# Antibody Fv substitutions at the strand surface of a DUF2007 protein

The site on this DUF2007 domain-containing protein from Alphaproteobacteria posed a mixed chemical problem. Its strands displayed nonpolar side chains close to charged ones, so a binder had to cover a greasy surface without burying polar groups unpaired.

Target sequence: MALVCVETLFSPVEAEIARTRLEAAGIDALLFDAGIASLIGPGVSGIRLMVLAEDEASARRLLADPA

Starting antibody Fv: VH: EVQLVESGGGLVQPGGSLRLSCAASGFIFIIFDMNWVRQAPGKGLEWVGEIQNVLQGYTTHYAESVKGRFTISRDDSKNSLYLQMNSLKTEDTAVYYCARTLHPFVKGAKDMLESGPWGQGTTVTVSS VL: DIVMTQTPLSLSVTPGQPASISCKSSQSLLSSLGRDLLNWVLQKPGQSPQRLIYEVSYRSSGVPDRFSGSGSGTDFTLKISRVEAEDVGVYYCMQSLEGLTFGQGTKLEIK

Structure prediction before any mutation:
Amino acid sequence: MALVCVETLFSPVEAEIARTRLEAAGIDALLFDAGIASLIGPGVSGIRLMVLAEDEASARRLLADPA
Amino acid sequence: EVQLVESGGGLVQPGGSLRLSCAASGFIFIIFDMNWVRQAPGKGLEWVGEIQNVLQGYTTHYAESVKGRFTISRDDSKNSLYLQMNSLKTEDTAVYYCARTLHPFVKGAKDMLESGPWGQGTTVTVSS
Amino acid sequence: DIVMTQTPLSLSVTPGQPASISCKSSQSLLSSLGRDLLNWVLQKPGQSPQRLIYEVSYRSSGVPDRFSGSGSGTDFTLKISRVEAEDVGVYYCMQSLEGLTFGQGTKLEIK
């Protein structure tokens, strides 16, 4: 079982919207903010949207739909 | 359905060693930081240390009282957390619990934020 | 290290009356993703600790709504609107921003 990044977002609001879209479709999704680890600040180096590897294709299909 | 089961406790003399295990089930183990917490008889809860998740590079941190004597490790393939305790002291006598947390740099679903129940613990007695 | 200071350390409450426990942290518990990492843990007599409230105000599954949490930053409060006999035990606030650190505990007893 592994985690993969399906999108990198630079707005915390957009990141949370994307995460909740995946969750509403039954896909476990996480946001990871690497910028805080380097003291660059929230969202500066990107917020990674992570899913389980087995969900990658489904997640990418859902995120491609603008609805 | 989140379960954490501690094991490996026992009676040991000062200066001895003991290895504790925590078996996890009912959740995606690799996402979480894992912690050891202890409670000495008649005392409050005391954090022992942590091992962070794969996204954080499995970084470990320890309470000052155990640093250099205790080592935390995890095996994500076995959903298991370990505590190697060396140079044990009578002050280490306690019930030891494992606990999960979702790392502060990570945000997930509401049920991931709720870390779930603690196990029953495993008792370590360090006595002559 | 984050120091958690809890008051009072002991409470004796008449059944049906409210109770309030204060917890102060030595630094802000707010994460970069907007998570306030303050938890309340209850240890009933002879039992393992159980999480009561996470992220300041969210009740864990099965926790009655007479328990409520509030606060932000460094100052947090747990309230029990009407204390019942089953509520006896030791209440700990716990930060989860940097490791886990606990308050001293508040022992709740029934008068």
């Amino acid at each position: 079982m592994a985690l993969v990044c399906v999108e990198t977002l630079f707005s915390p609001v957009e990141a949370e919207i994307a995460r909740t879209r995946l969750e509403a479709a039954g896909i476990d999704a996480l946001l990871f903010d690497a910028g805080i680890a380097s003291l660059i600040g929230p969202g500066v180096s990107g917020i990674r949207l992570m899913v389980l590897a087995e969900d990658e294709a489904s997640a990418r299909r859902l995120l491609a739909d603008p609805a | 359905e989140v379960q954490l089961v501690e094991s490996g406790g026992g009676l040991v003399q000062p200066g001895g060693s003991l290895r504790l295990s925590c078996a996890a089930s009912g959740f995606i183990f690799i996402i979480f930081d894992m912690n050891w917490v202890r409670q000495a008889p008649g005392k409050g809860l005391e954090w022992v240390g942590e091992i962070q998740n794969v996204l954080q590079g499995y970084t470990t941190h320890y309470a000052e009282s155990v640093k250099g004597r205790f080592t935390i490790s995890r095996d994500d393939s076995k959903n298991s957390l370990y505590l190697q305790m060396n140079s044990l002291k009578t002050e280490d006598t306690a019930v030891y619990y494992c606990a999960r947390t979702l790392h502060p740099f990570v945000k997930g679903a509401k049920d991931m934020l709720e870390s779930g129940p603690w196990g029953q613990g495993t008792t370590v007695t360090v006595s002559s | 290290d984050i120091v958690m200071t809890q008051t009072p350390l002991s409470l004796s409450v008449t059944p049906g009356q409210p109770a309030s426990i204060s917890c102060k942290s030595s630094q802000s518990l707010l994460s970069s993703l907007g998570r306030d990492l303050l938890n309340w843990v209850l240890q009933k007599p002879g039992q393992s600790p159980q999480r009561l409230i996470y992220e300041v105000s969210y009740r864990s599954s099965g926790v009655p709504d007479r328990f409520s949490g509030s606060g932000s930053g460094t100052d947090f409060t747990l309230k029990i609107s009407r204390v019942e006999a089953e509520d006896v035990g030791v209440y700990y606030c716990m930060q989860s921003l940097e490791g886990l650190t606990f308050g001293q505990g508040t022992k709740l007893e029934i008068k």

All structures and binding changes came from a model's prediction of each interface, not from measurement. Numbering is sequential along each chain. Binder residues carry a VH or VL label, and unlabelled residues belong to the target. Each mutant was compared with the template, the best design up to that point.

## 1. VH F105M

VH Phe105, in CDR-H3, lay against target Phe32, Ile36 and Ala37 and formed a backbone hydrogen bond with Asp33. With methionine, predicted binding was essentially unchanged, and the template was kept. Methionine preserved the hydrogen bond and touched Asp33 in place of the nonpolar trio, suggesting that the ring was dispensable here.

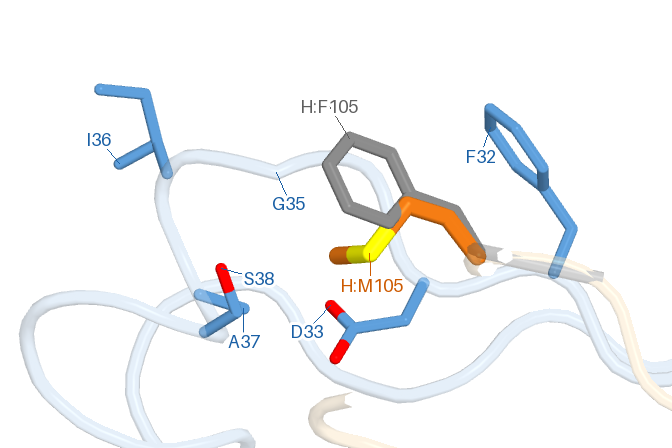
VH F105M near target Phe32, Asp33, Ile36 and Ala37, with the old side chain gray, the new one orange and target residues blue. The close-ups each come from a single predicted structure, whose polar contacts are dashed; a bond that most other predictions lack is treated as absent in the text.

## 2. VL S32F

This substitution enlarged VL Ser32, a CDR-L1 residue touching target Ile36. The mutant was predicted to bind about as well as the template and was not retained. The ring reached Leu31, Asp33, Pro42 and Ile47, and VH Val106 gained Phe32. However, VH Phe105 lost Phe32 and VL Leu33 lost Asp33, so gains and losses may have cancelled.

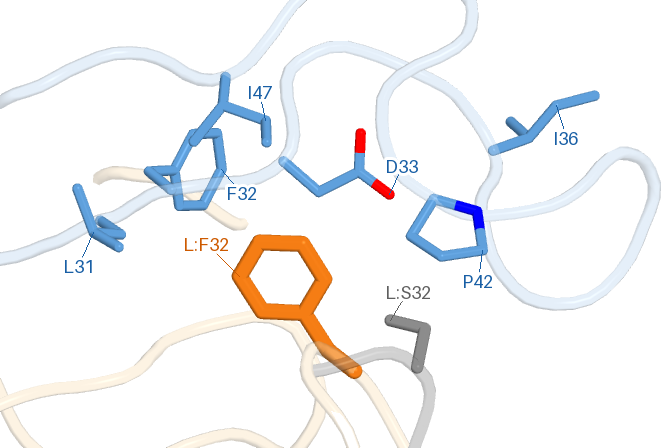
VL S32F among target Leu31, Asp33, Ile36, Pro42 and Ile47.

## 3. VH G108P

Proline replaced VH Gly108 of CDR-H3, which only grazed target Arg19, Ala29 and Leu30. Predicted binding was reduced. No reliable bound arrangement emerged, but proline restricts the backbone and removes its amide hydrogen, either of which could have disturbed the loop.

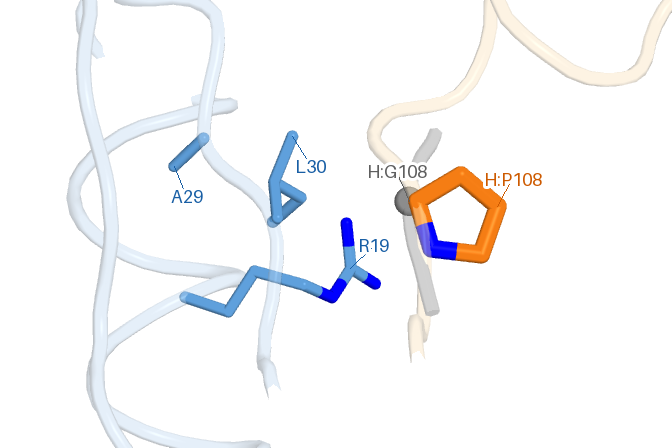
VH G108P beside target Arg19, Ala29 and Leu30.

## 4. VH M112I

VH Met112, farther along CDR-H3, rested on target Leu30. The isoleucine mutant was predicted to bind worse, and its placement was too uncertain to assign contacts. A shorter, branched side chain may have lacked the reach and flexibility of methionine.

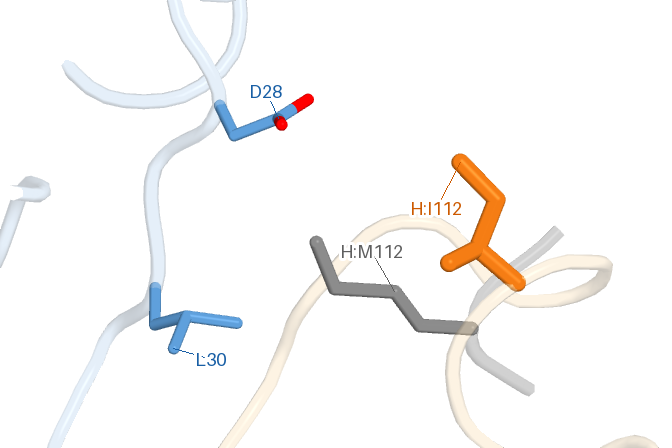
VH M112I with target Asp28 and Leu30.

## 5. VH I31L + VH F105M

VH Ile31 in CDR-H1 contacted target Leu3 and Leu30, while VH Phe105 covered Phe32, Ile36 and Ala37. Replacing both reduced predicted binding and left no dependable model of the complex. Because VH F105M alone had been neutral, the loss probably came from VH I31L or from the combination.

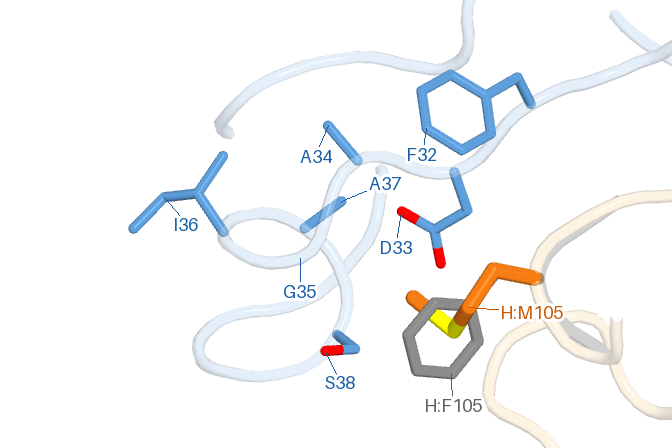
The VH F105M substitution of this pair, near target Phe32, Asp33, Ile36 and Ala37.

## 6. VH G108V

Valine added a side chain at VH Gly108, which had made only glancing contact with target Arg19, Ala29 and Leu30. Predicted binding improved, and this mutant became the template. Valine settled against Leu30, probably burying nonpolar surface that glycine had left open while keeping the amide hydrogen that proline lacked.

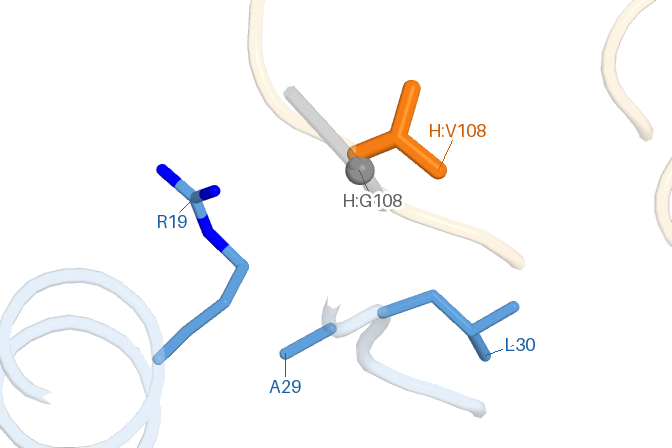
VH G108V beside target Arg19, Ala29 and Leu30.

## 7. VH I31L

VH Ile31, which had touched target Leu3 and Leu30, was now changed to leucine alone. The mutant was predicted to bind far worse and could not be positioned with confidence. As the two residues are isomers, the likely cause was shape: isoleucine branches nearer the backbone and may have fitted these target leucines more closely.

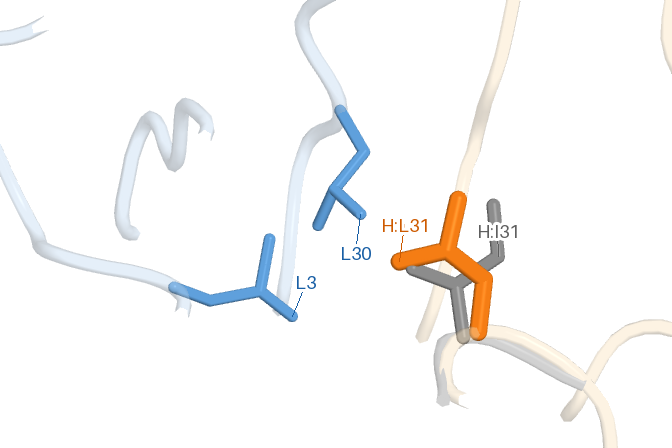
VH I31L with target Leu3 and Leu30.

## 8. VH I28V

This substitution removed one carbon from VH Ile28, a CDR-H1 residue lying against target Asp28 and Leu52. Predicted binding was reduced. Valine merely brushed Met1, Asp28 and Leu52, and VH Met112 also lost Asp28. The shorter side chain apparently could not span the gap.

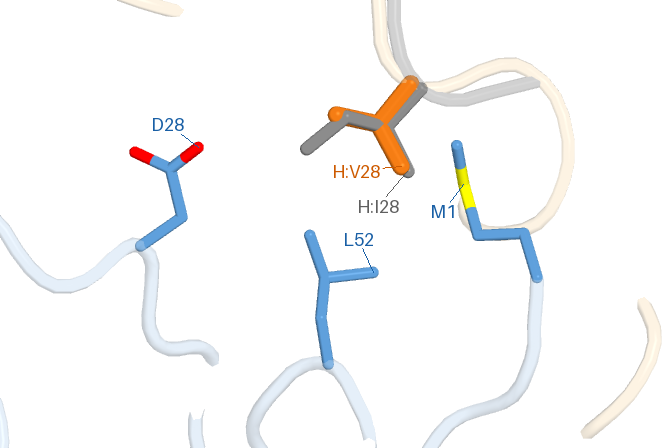
VH I28V near target Met1, Asp28 and Leu52.

## 9. VH V106I + VL D36T

VH Val106 in CDR-H3 touched target Leu30, whereas VL Asp36 in CDR-L1 had no persistent target contact. The double mutant was predicted to bind better, and both substitutions were carried forward. Isoleucine still met Leu30 and threonine made no lasting contact, so the contacts did not explain the gain. Fuller nonpolar burial or removal of a charge might have helped, but neither substitution was tested alone.

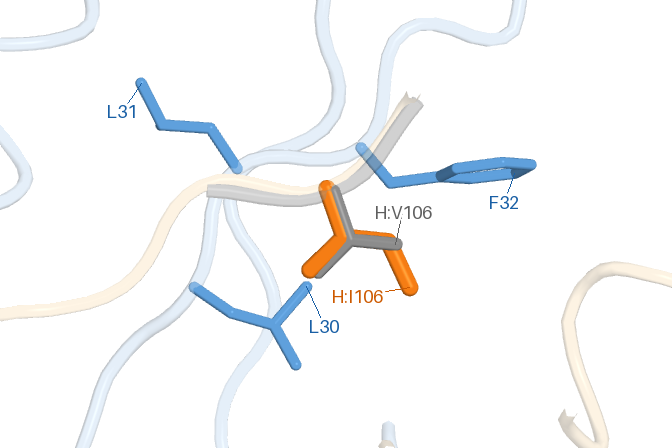
The VH V106I substitution of this pair, beside target Leu30, Leu31 and Phe32.

## 10. VH I28V + VH I106W

In the new template, VH Ile28 contacted target Asp28 and Leu52, and VH Ile106 contacted Leu30. Predicted binding was greatly reduced by the pair. Valine shifted to Met1, while tryptophan spread across Leu3, Leu30, Phe32 and Met50. VH Ile30 and VH Leu55 both lost Leu3, and VH Ala109 lost Glu23. The bulky ring may have displaced its neighbours, although VH I28V had been unfavorable alone and could have shared responsibility.

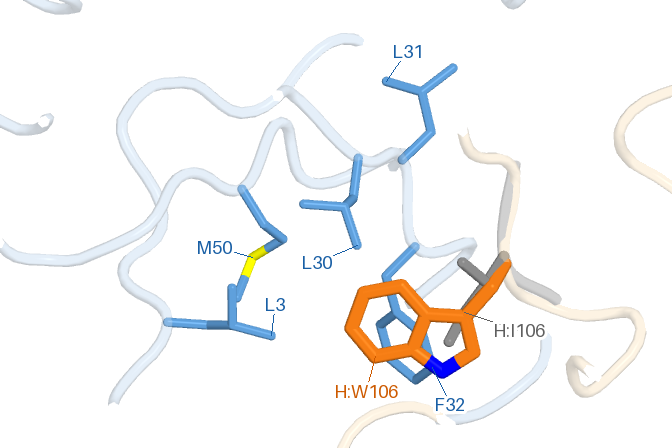
The VH I106W substitution of this pair, among target Leu3, Leu30, Phe32 and Met50.

## 11. VL L33F

Phenylalanine replaced VL Leu33, which sat in CDR-L1 against target Leu31, Asp33 and Ile47. The result was improved predicted binding, making this mutant the template. The ring kept the same three partners, although VH Ile31 lost Leu3. A broader, flatter side chain probably covered this patch more fully.

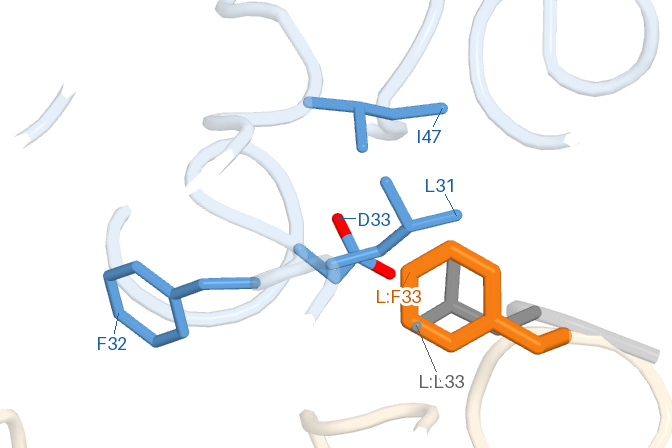
VL L33F with target Leu31, Phe32, Asp33 and Ile47.

## 12. VH K107Y

VH Lys107 in CDR-H3 formed a salt bridge with target Glu16 and a backbone hydrogen bond with Leu31. With tyrosine, the Fv was predicted to bind far worse. The backbone bond survived and the ring touched Glu16, Arg19 and Leu31, but the charge pair was gone. Among other shifts, VL Ser32 lost its hydrogen bond to Asp33 and VH Leu55 lost Met50. Covering the glutamate without balancing its charge was probably costly.

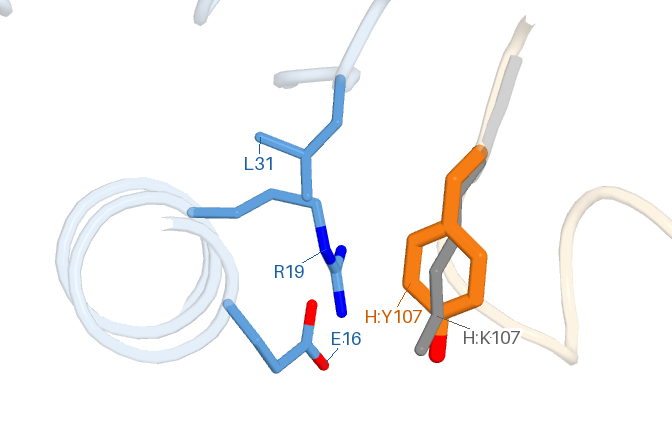
VH K107Y near target Glu16, Arg19 and Leu31.

## 13. VH I106L

VH Ile106, resting on target Leu30, was exchanged for leucine. Predicted binding stayed about level, and the template stood. Leucine met Phe32 instead, VH Val108 lost Leu30, and VH Ile31 regained Leu3. The position seemed to accept either aliphatic shape through offsetting adjustments.

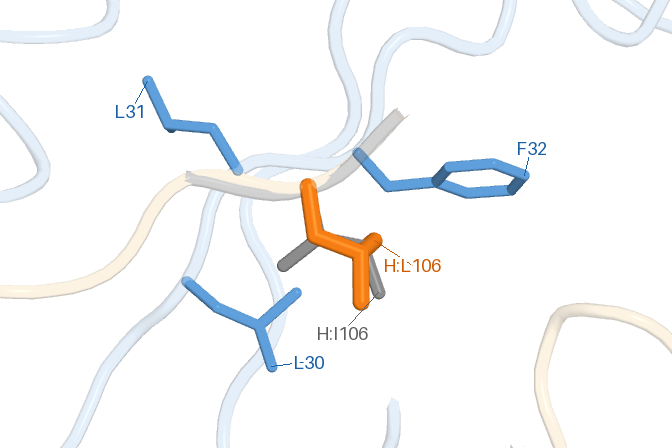
VH I106L beside target Leu30, Leu31 and Phe32.

## 14. VH I106H + VH V108I

Both VH Ile106 and VH Val108 leaned on target Leu30. Substituting them together sharply reduced predicted binding. Both new residues still touched Leu30, and histidine added Phe32, so lost contacts were not the explanation. A polar ring on a nonpolar patch, or crowding from the larger VH Ile108, may have been responsible; the two effects were not separated.

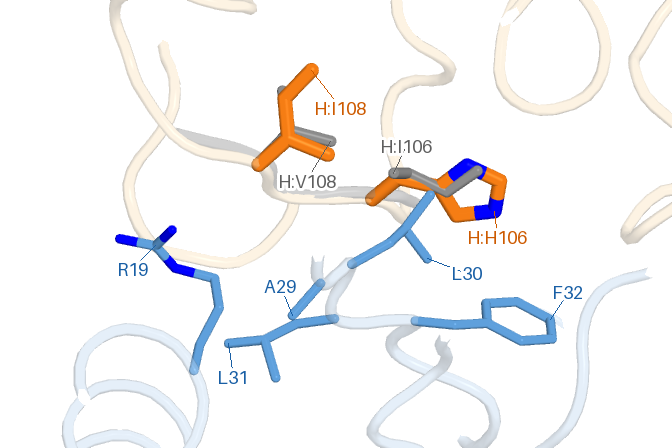
VH I106H + VH V108I with target Arg19, Ala29, Leu30, Leu31 and Phe32.

## 15. VH I28L + VH A109S

VH Ile28 contacted target Asp28 and Leu52, and VH Ala109 in CDR-H3 touched the helix residue Glu23. The pair left predicted binding roughly unchanged and was not adopted. Leucine kept both partners, consistent with length mattering more than branching there. Serine only skimmed Arg19 and Glu23, while VH Val108 lost Leu30 and VH Ile31 regained Leu3.

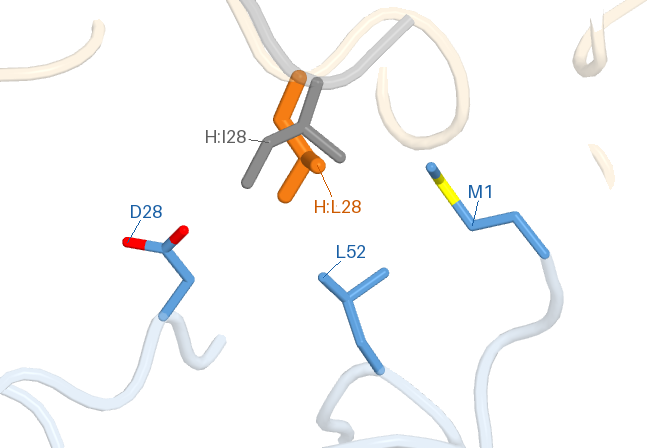
The VH I28L substitution of this pair, near target Met1, Asp28 and Leu52.

## 16. VH K107W

Tryptophan replaced VH Lys107, the charge partner of target Glu16 and backbone partner of Leu31. Predicted binding was greatly reduced. Tryptophan kept the backbone bond, hydrogen-bonded to Glu16 and lay against Arg19 and Leu31, but VH Ile28 lost Leu52 and VH Met112 lost Asp28. As with tyrosine, a bulky neutral ring appeared unable to stand in for a flexible, positively charged side chain.

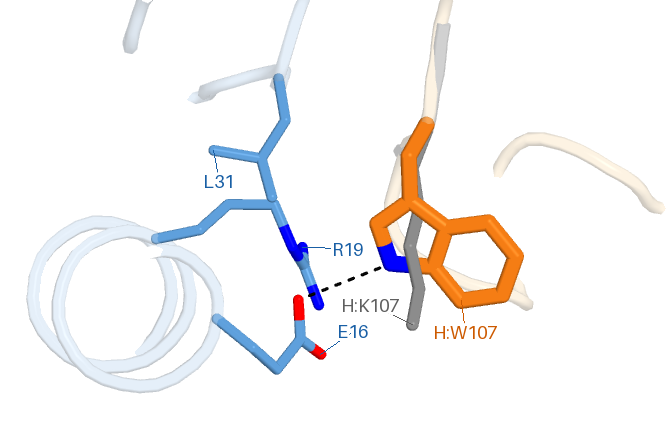
VH K107W near target Glu16, Arg19 and Leu31.

## The final design and the target's preferences

The best design was mutant 11, which carried VH V106I + VH G108V + VL L33F + VL D36T. It was predicted to bind far better than the start, with a confidently modelled interface.

Final sequence: VH: EVQLVESGGGLVQPGGSLRLSCAASGFIFIIFDMNWVRQAPGKGLEWVGEIQNVLQGYTTHYAESVKGRFTISRDDSKNSLYLQMNSLKTEDTAVYYCARTLHPFIKVAKDMLESGPWGQGTTVTVSS VL: DIVMTQTPLSLSVTPGQPASISCKSSQSLLSSFGRTLLNWVLQKPGQSPQRLIYEVSYRSSGVPDRFSGSGSGTDFTLKISRVEAEDVGVYYCMQSLEGLTFGQGTKLEIK

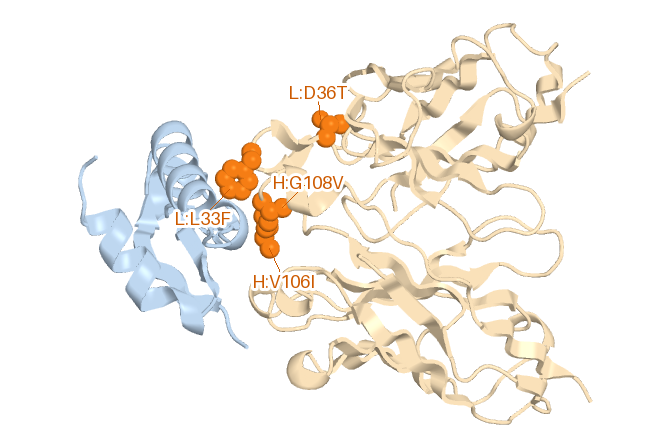
The final complex, with the target pale blue, the binder pale orange and side chains that differ from the start as orange spheres.

The predictions favored closely fitted nonpolar side chains over the target's strands. Leu30 was surrounded by VH Ile31, VH Leu55, VH Ile106 and VH Val108, while VH Ile30, VH Val54 and VH Leu55 covered Leu3. Isoleucine was strongly preferred to leucine at VH 31, whereas either appeared acceptable at VH 28 and VH 106. Valine suited VH 108, methionine was preferred to isoleucine at VH 112, and phenylalanine to leucine at VL 33.

The favored polar arrangement paired VH Lys107 with Glu16, alongside backbone hydrogen bonds from VH 105 to Asp33 and from VH 107 to Leu31. VH 105 tolerated either phenylalanine or methionine.

The predictions argued against neutral aromatics at VH 107, proline at VH 108 and shortening VH 28. Tryptophan and histidine at VH 106 also looked unfavorable, though each was seen only in a double mutant. Overall, predicted binding favored matching shape and charge over simply touching more of the target.